# Designing a minibinder against a DUF1311 domain-containing protein

The target was a DUF1311 domain-containing protein from Photobacterium.

Target sequence: MSKLLTNVTLATAFLVPVFFSYANAAEPAGNSIVVQSCVENQNLDEQGLIHCYQQAEMTAKDQVFNLSGQGEHYKTSINKRCQQLEVQLKSNTTLIKSEKAAKIAACYANGWSNARDEVLNEKY

Starting binder sequence: MSLKQKFRQLIDLAQTMPGSPKAVIVLNAAIDAYAKGKFTDELYEEYLKDLKKIEEEYKKEQAAQ

Folding the sequences together gives this model.
Amino acid sequence: MSKLLTNVTLATAFLVPVFFSYANAAEPAGNSIVVQSCVENQNLDEQGLIHCYQQAEMTAKDQVFNLSGQGEHYKTSINKRCQQLEVQLKSNTTLIKSEKAAKIAACYANGWSNARDEVLNEKY
Amino acid sequence: MSLKQKFRQLIDLAQTMPGSPKAVIVLNAAIDAYAKGKFTDELYEEYLKDLKKIEEEYKKEQAAQ
Repeated sequence: MSKLLTNVTLATAFLVPVFFSYANAAEPAGNSIVVQSCVENQNLDEQGLIHCYQQAEMTAKDQVFNLSGQGEHYKTSINKRCQQLEVQLKSNTTLIKSEKAAKIAACYANGWSNARDEVLNEKY
Repeated sequence: MSLKQKFRQLIDLAQTMPGSPKAVIVLNAAIDAYAKGKFTDELYEEYLKDLKKIEEEYKKEQAAQ
């Protein structure tokens, strides 16, 4: 599996979503290896899933700050995107509070995991 | 290969196994070691061996789905 085959295509609208951006570290439904491992763990109830996301966020955030001088930039971008999701969810009438909490936690987990992956791809 | 190239190889291999908790554990260990200046040829060999074993298990699980 070649690094070169994935780099440019991750950065553009090559994926199924209308917009694909490798510069957007807060991509919500990102299937980073870490977030995907939470989703596929059938032994987690919803609170367990939220906890898994929060651990993924914390780990990836620490790694971004350790590997890059851009940690504050990523923090601002991720917070803005995930706070926008939070606002959108306040008006949602079909999801219960715990489902909303899980989606918000996933936003932060994906955001930091994607930021970590972007730092690794740019520097390593 | 340089240590940087070896590190990149581990990242790439782990990323072929989205959803594998075992691959996540090894990936996080490798990233932490590299970030702290503790990544060595010996750790590379250990992590590569671990990821290759995990890859075999992952492929079996994927084929069974």

Every structure here was generated by a model, and every effect on binding was predicted from those structures rather than measured.

## Surface positions on the binder's three helices

We began with Y34H, on helix 2 of the binder, and the mutant ranked about level with the starting design, our first baseline. The edit traded tyrosine for a smaller, more polar ring. Neither version could be placed reliably on the target, so there were no contacts to compare, and we kept Tyr34.

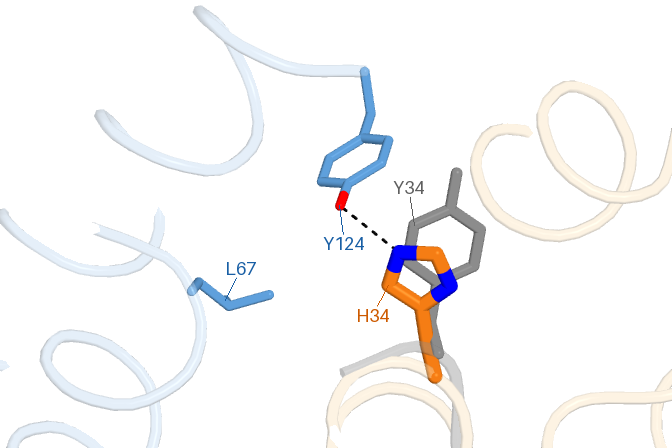
The Y34H edit near target Leu67 and Tyr124, with the old side chain in gray, the new one in orange and target residues in blue, as in all the close-ups. Each close-up shows one of several predicted models, with close polar atoms joined by dashes; the text goes by what most predictions agree on, which may be fewer bonds.

K60A, on helix 3, also left the prediction essentially unchanged. A long, positively charged side chain became a methyl group, and the binder's position stayed just as uncertain. The baseline retained Lys60.

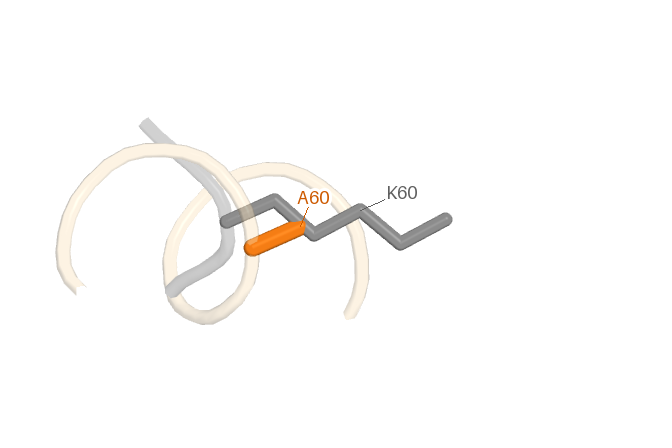
The K60A edit, with no target residue close enough to be drawn.

Moving to helix 1, D12Q ranked lower than the baseline. Glutamine removed a negative charge and lengthened the side chain, but with no dependable model of either complex, we could not trace the loss to a contact. Asp12 stayed.

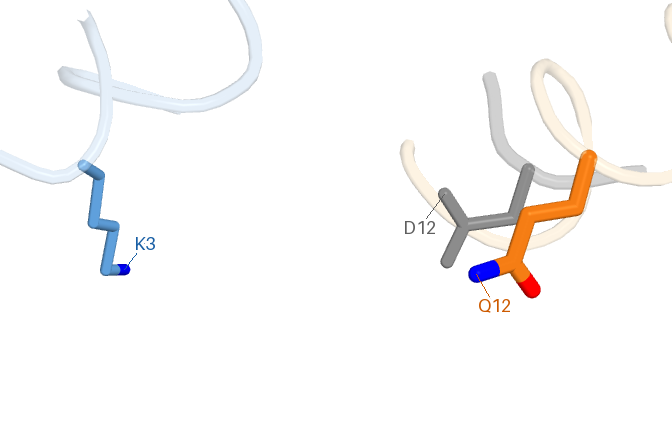
The D12Q edit, shown with target Lys3.

D32H, back on helix 2, came out about even in the prediction. With the binder's Asp32 there had been no trustworthy docking arrangement, and the histidine that replaced it found no lasting partner on the target. We did not carry it forward.

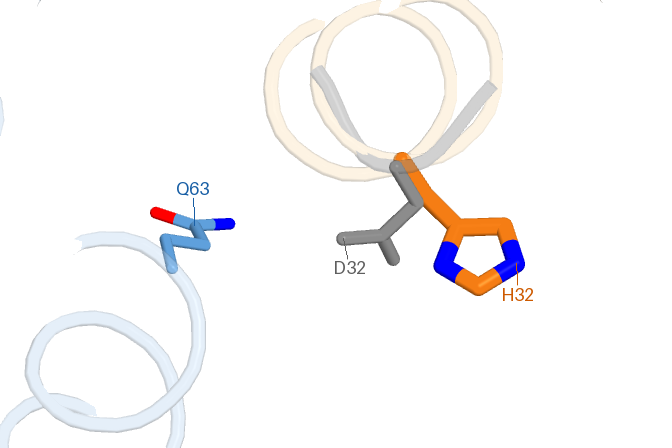
The D32H edit, shown with target Gln63.

## Positions 4 and 8 on helix 1

With R8E, the modelled interaction got weaker. This edit reversed a charge on the binder, from positive arginine to negative glutamate. Both complexes were too uncertain to show what that did at the interface, and Arg8 remained.

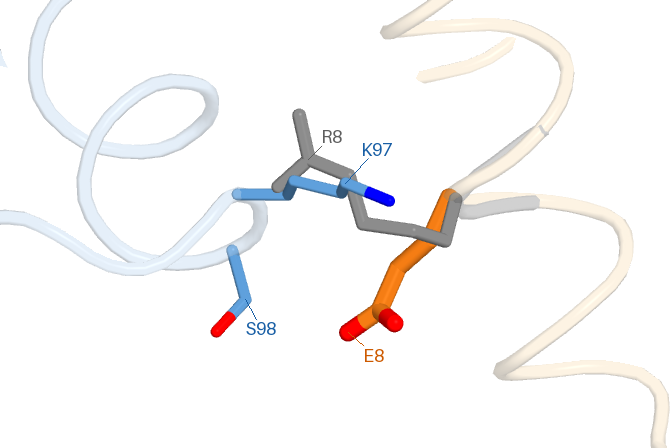
The R8E edit with target Lys97 and Ser98, the old binder laid onto the new pose.

R8V likewise came out behind in the prediction. Valine is short, branched and nonpolar, and again the binder had no settled position. Since a neutral residue also lost ground, the added negative charge was probably not the whole problem with glutamate. We kept the arginine.

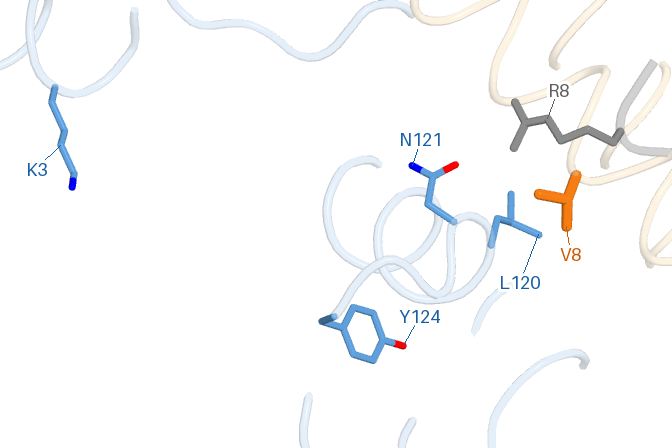
The R8V edit, shown with target Lys3, Leu120, Asn121 and Tyr124.

One helical turn away, K4M was expected to be a weaker binder than the baseline. Methionine preserved much of lysine's length and flexibility while dropping its charged amino group. That hinted that the tip mattered, although neither model was firm enough to name a partner. Lys4 stayed.

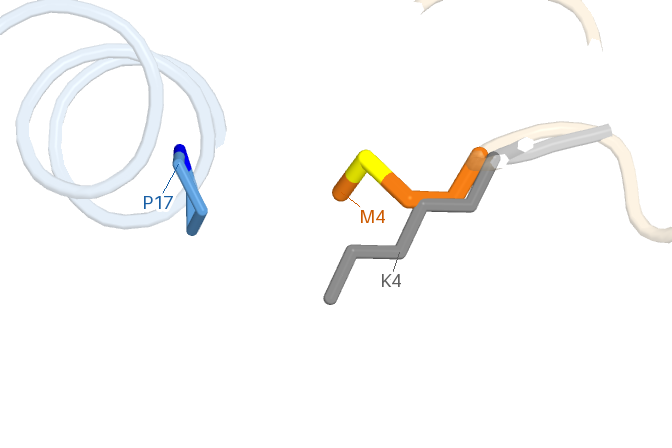
The K4M edit with target Pro17, the old binder laid onto the new pose.

The R8Y mutant ranked lower too, and was set aside. Tyrosine offered bulk and a hydroxyl that can form hydrogen bonds, but no positive charge. With the complex still poorly defined, we could infer only that size and some polarity were not enough to stand in for arginine.

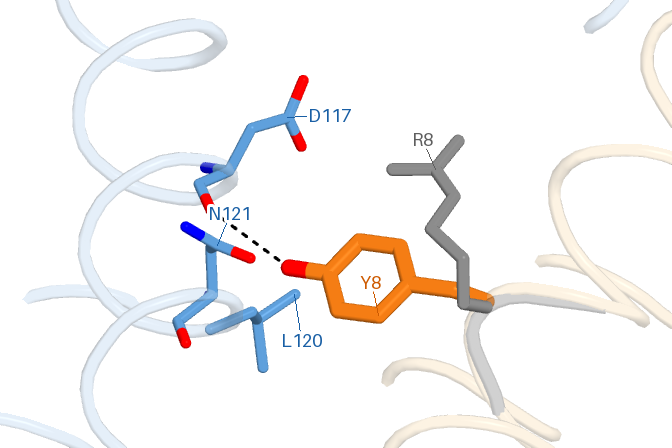
The R8Y edit with target Asp117, Leu120 and Asn121, the old binder laid onto the new pose.

## The near end of helix 2 and the target's C-terminus

P21L came out ahead in the prediction and became the new baseline. With Pro21 in helix 2, the binder had lacked a reliable position. With Leu21 it had one, yet the leucine itself only grazed the target's Ser37 and Asn41. Such light contact hardly explained the gain. Replacing proline frees the backbone and restores an amide hydrogen, so the edit may have changed how this end of the helix sat.

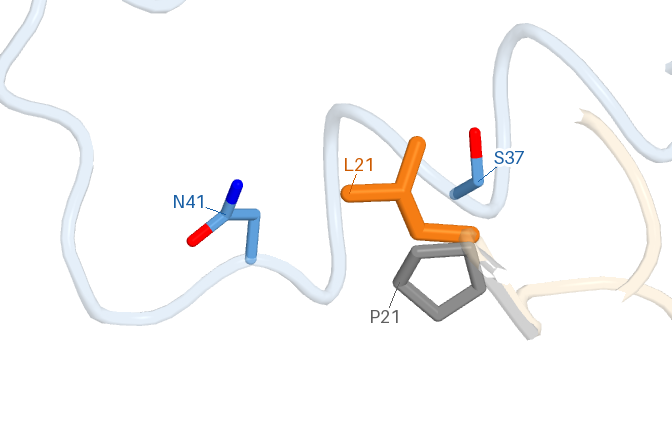
The P21L edit, shown with target Ser37 and Asn41.

We then saw R8E again, now on the Leu21 baseline, and the modelled interaction got much weaker. This time we could see what was given up. The binder's Arg8 had hydrogen-bonded to the backbone of target Leu120 and Tyr124, as well as to Asn121, and had lain against Tyr124. With glutamate, the binder could no longer be placed with confidence.

Those target residues lie where a helix ends and the chain terminates, a place where backbone carbonyl oxygens tend to be exposed. Arginine can donate hydrogen bonds to such oxygens, whereas a charged glutamate cannot. That mismatch plausibly accounted for the loss, and the edit was dropped.

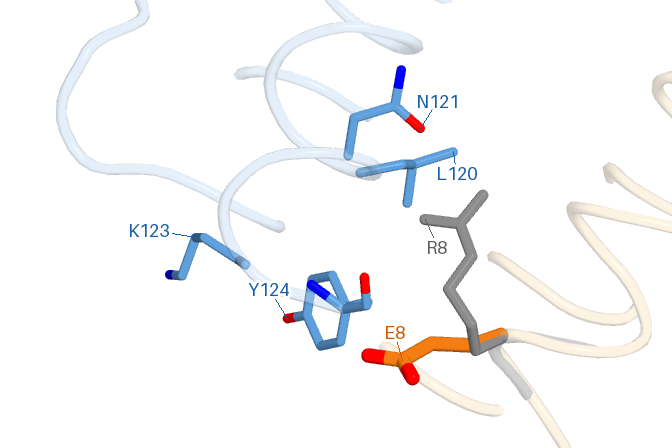
The R8E edit with target Leu120, Asn121, Lys123 and Tyr124, the mutant laid onto the earlier design's pose.

## Helix 2 opposite target Gln63 and Val34

D32N ranked higher than the baseline and was carried forward. The binder's Asp32 had made no persistent contact, whereas Asn32 formed a hydrogen bond to target Gln63. Asparagine is nearly the same size as aspartate, but it is neutral and can both donate and accept, which suits a glutamine partner. Histidine had found no such bond in the starting design, so geometry or the surrounding sequence probably mattered as well. The gain came even though the binder's Arg8 lost its hydrogen bond to target Asn121.

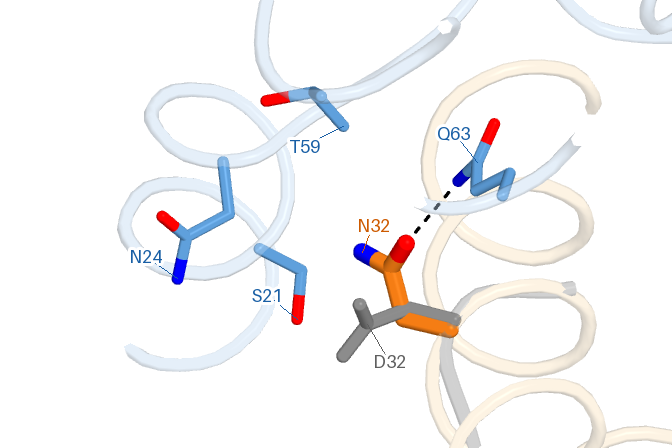
The D32N edit with target Ser21, Asn24, Thr59 and Gln63, the old binder laid onto the new pose.

N28G fell far behind in the prediction. The binder's Asn28, a turn from Asn32, had also hydrogen-bonded to target Gln63. Glycine removed that side chain, and the complex lost its well-defined arrangement. Glycine also tends to destabilize helices, so this mutant alone could not separate the missing bond from a looser backbone. Asn28 was retained.

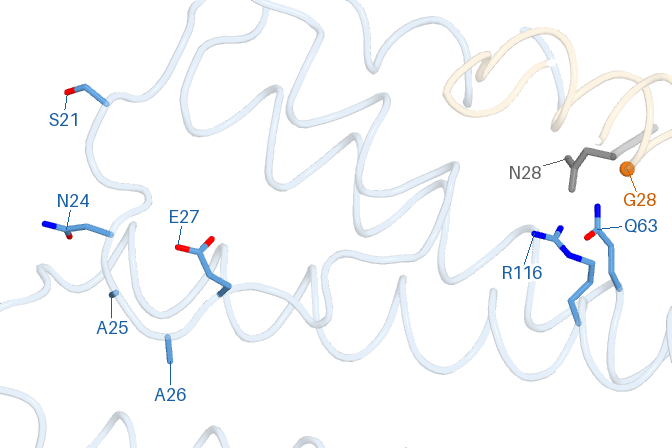
The N28G edit, shown with target residues including Asn24, Glu27, Gln63 and Arg116.

Next door, L27F was expected to be a much stronger binder, and it took over as the baseline. Leu27 had held no consistent contact with the target, but Phe27 nestled against Ile33, Val34 and Arg116. The larger, flat ring probably reached a surface that leucine could not cover. Isoleucine and valine offer nonpolar side chains, and arginine can lie along an aromatic ring too. The binder's Ile11 stopped packing against target Leu120, a loss the new contacts apparently outweighed.

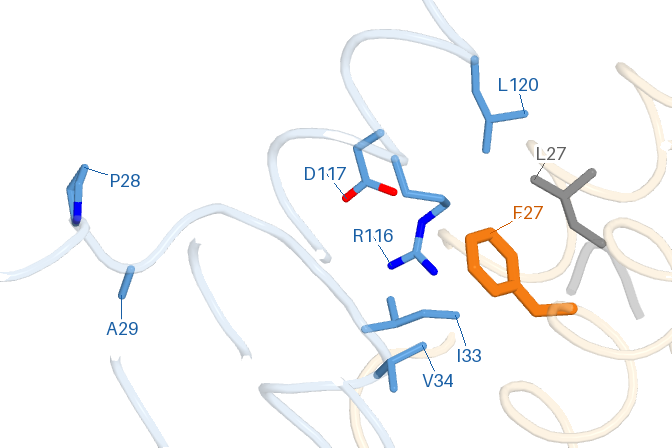
The L27F edit, shown with target residues including Ile33, Val34, Arg116 and Leu120.

## Helices 1 and 2 around target Ile33 and Tyr124

A14I, on helix 1, ranked lower than the Phe27 baseline. The binder's Ala14 had only brushed target Ile33, and the larger isoleucine did no more. The contacts therefore left the decline unexplained, though a branched side chain may have fitted less comfortably in the helix. We stayed with alanine.

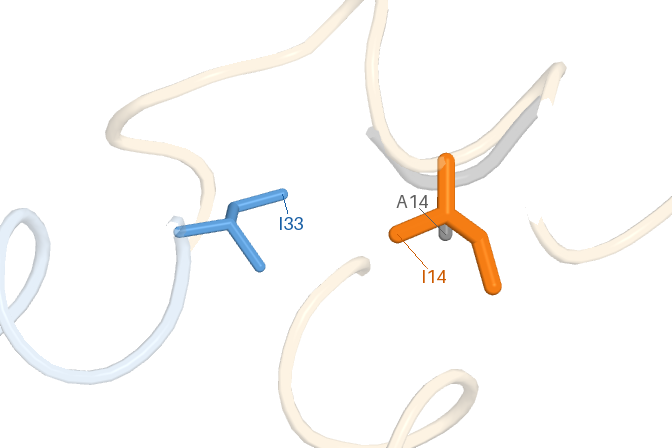
The A14I edit, shown with target Ile33.

For K4L, the modelled interaction got much weaker. The binder's Lys4 had rested against target Tyr124 while hydrogen-bonding to the backbone of Lys123. Leucine kept the packing but could not make the bond, and the binder's Phe7 also lost its contact with Tyr124. Together with the earlier methionine result, this suggested that the position needed lysine's charged tip as well as its hydrocarbon stem. Lys4 was kept.

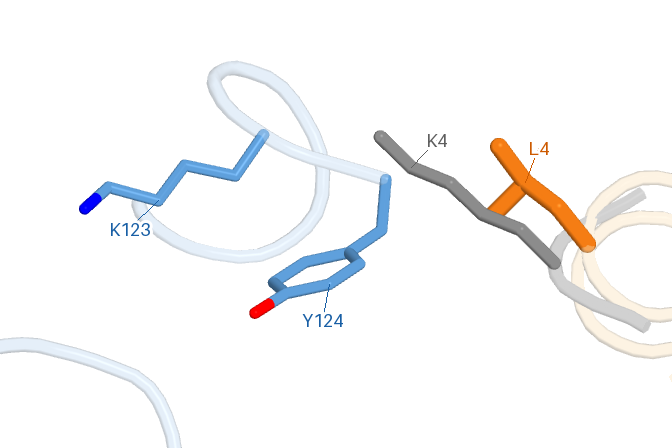
The K4L edit, shown with target Lys123 and Tyr124.

V24Q, on helix 2, ranked far lower and was not adopted. The binder's Val24 had sat against target Ile33 and Val34. Glutamine still touched Val34 and even gained a hydrogen bond to Ser37, but it let go of Ile33. A new hydrogen bond need not be a net gain, because polar groups must give up water to form it. Here a compact nonpolar side chain seemed the better match.

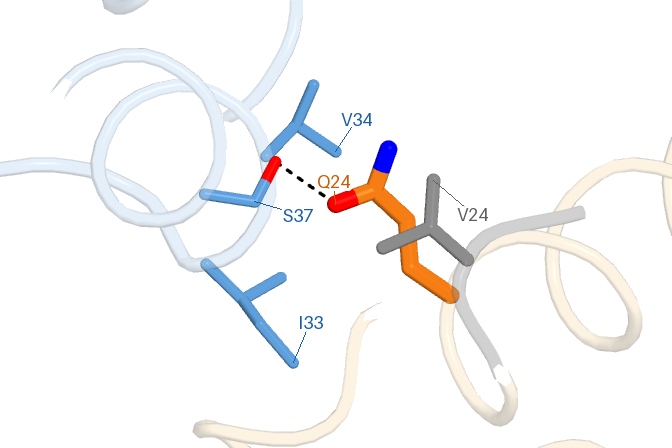
The V24Q edit, shown with target Ile33, Val34 and Ser37.

## Positions 8 and 28, across from target Leu120 and Gln63

R8F was expected to be a far weaker binder than the baseline. Phenylalanine packed against target Leu120 and Tyr124, but the hydrogen bonds from Arg8 to their backbone were gone, and the binder's Phe7 came away from Tyr124. Glutamate, valine, tyrosine and phenylalanine had now all fallen short at this position. The simplest inference was that the site favored a long, positively charged hydrogen-bond donor, so Arg8 stayed.

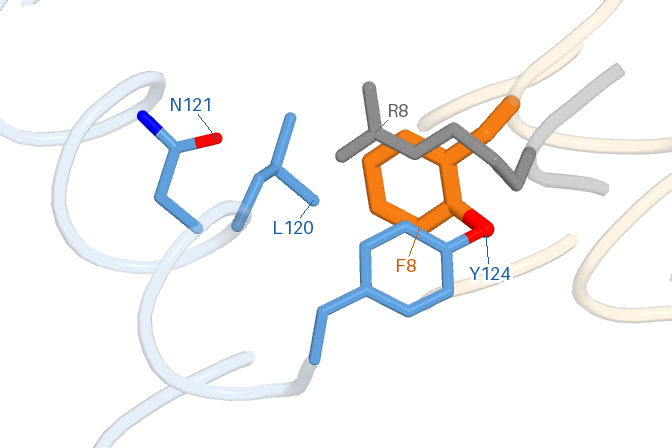
The R8F edit, shown with target Leu120, Asn121 and Tyr124.

N28M came out well behind in the prediction, a large loss that left the baseline unchanged. Methionine gave up the binder's hydrogen bond from Asn28 to target Gln63 and leaned instead on Val34 and Thr59. Unlike glycine, methionine is comfortable in a helix, yet both edits cost a great deal. What they shared was the missing amide, which pointed to the bond with Gln63 as the likely reason.

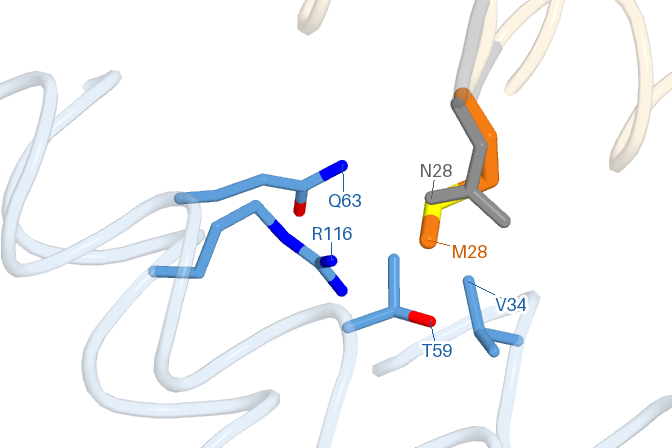
The N28M edit, shown with target Val34, Thr59, Gln63 and Arg116.

## The whole interface

The best design overall was P21L+D32N+L27F. It ranked far higher than the starting design, and its interface was predicted with confidence.

Final binder sequence: MSLKQKFRQLIDLAQTMPGSLKAVIVFNAAINAYAKGKFTDELYEEYLKDLKKIEEEYKKEQAAQ

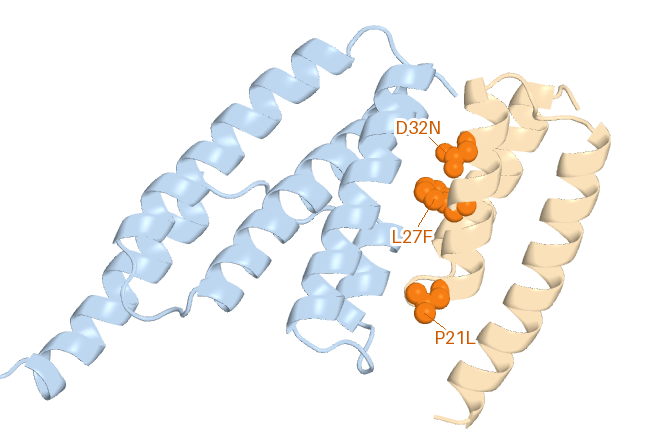
The whole final complex, with the target in pale blue, the binder in pale orange and the side chains that differ from the start as orange spheres.

So what did this target want? At its C-terminus, the predictions favored long, positively charged donors on helix 1 of the binder. Lys4 bonded to the backbone of target Lys123, and Arg8 to that of Leu120 and Tyr124. Both also lay against Tyr124, while the binder's Phe7 packed on Leu120 and Tyr124.

Along helix 2, the predictions favored a compact nonpolar residue at position 24 against target Ile33 and Val34, and an aromatic ring at 27 that also reached Arg116. They favored neutral amides at 28 and 32 to pair with target Gln63, and leucine over proline at 21, for reasons the contacts left unclear.

The rest of the interface came from the binder's Ile31 on target Gln63 and Leu120, Tyr34 on Tyr124, and Ala35 on Asn66 and Leu67. Like Phe7, Ile31 and Ala35 were never edited, and Tyr34 was changed only while the complex was ill defined, so their preferences remained open.

The predictions argued against nonpolar replacements at binder positions 4, 8 and 28, a negative charge at 8, glutamine at 24 and isoleucine at 14. Overall, they favored nonpolar packing around the target's Ile33 and Val34, with hydrogen bonds preserved at Gln63 and the C-terminal backbone.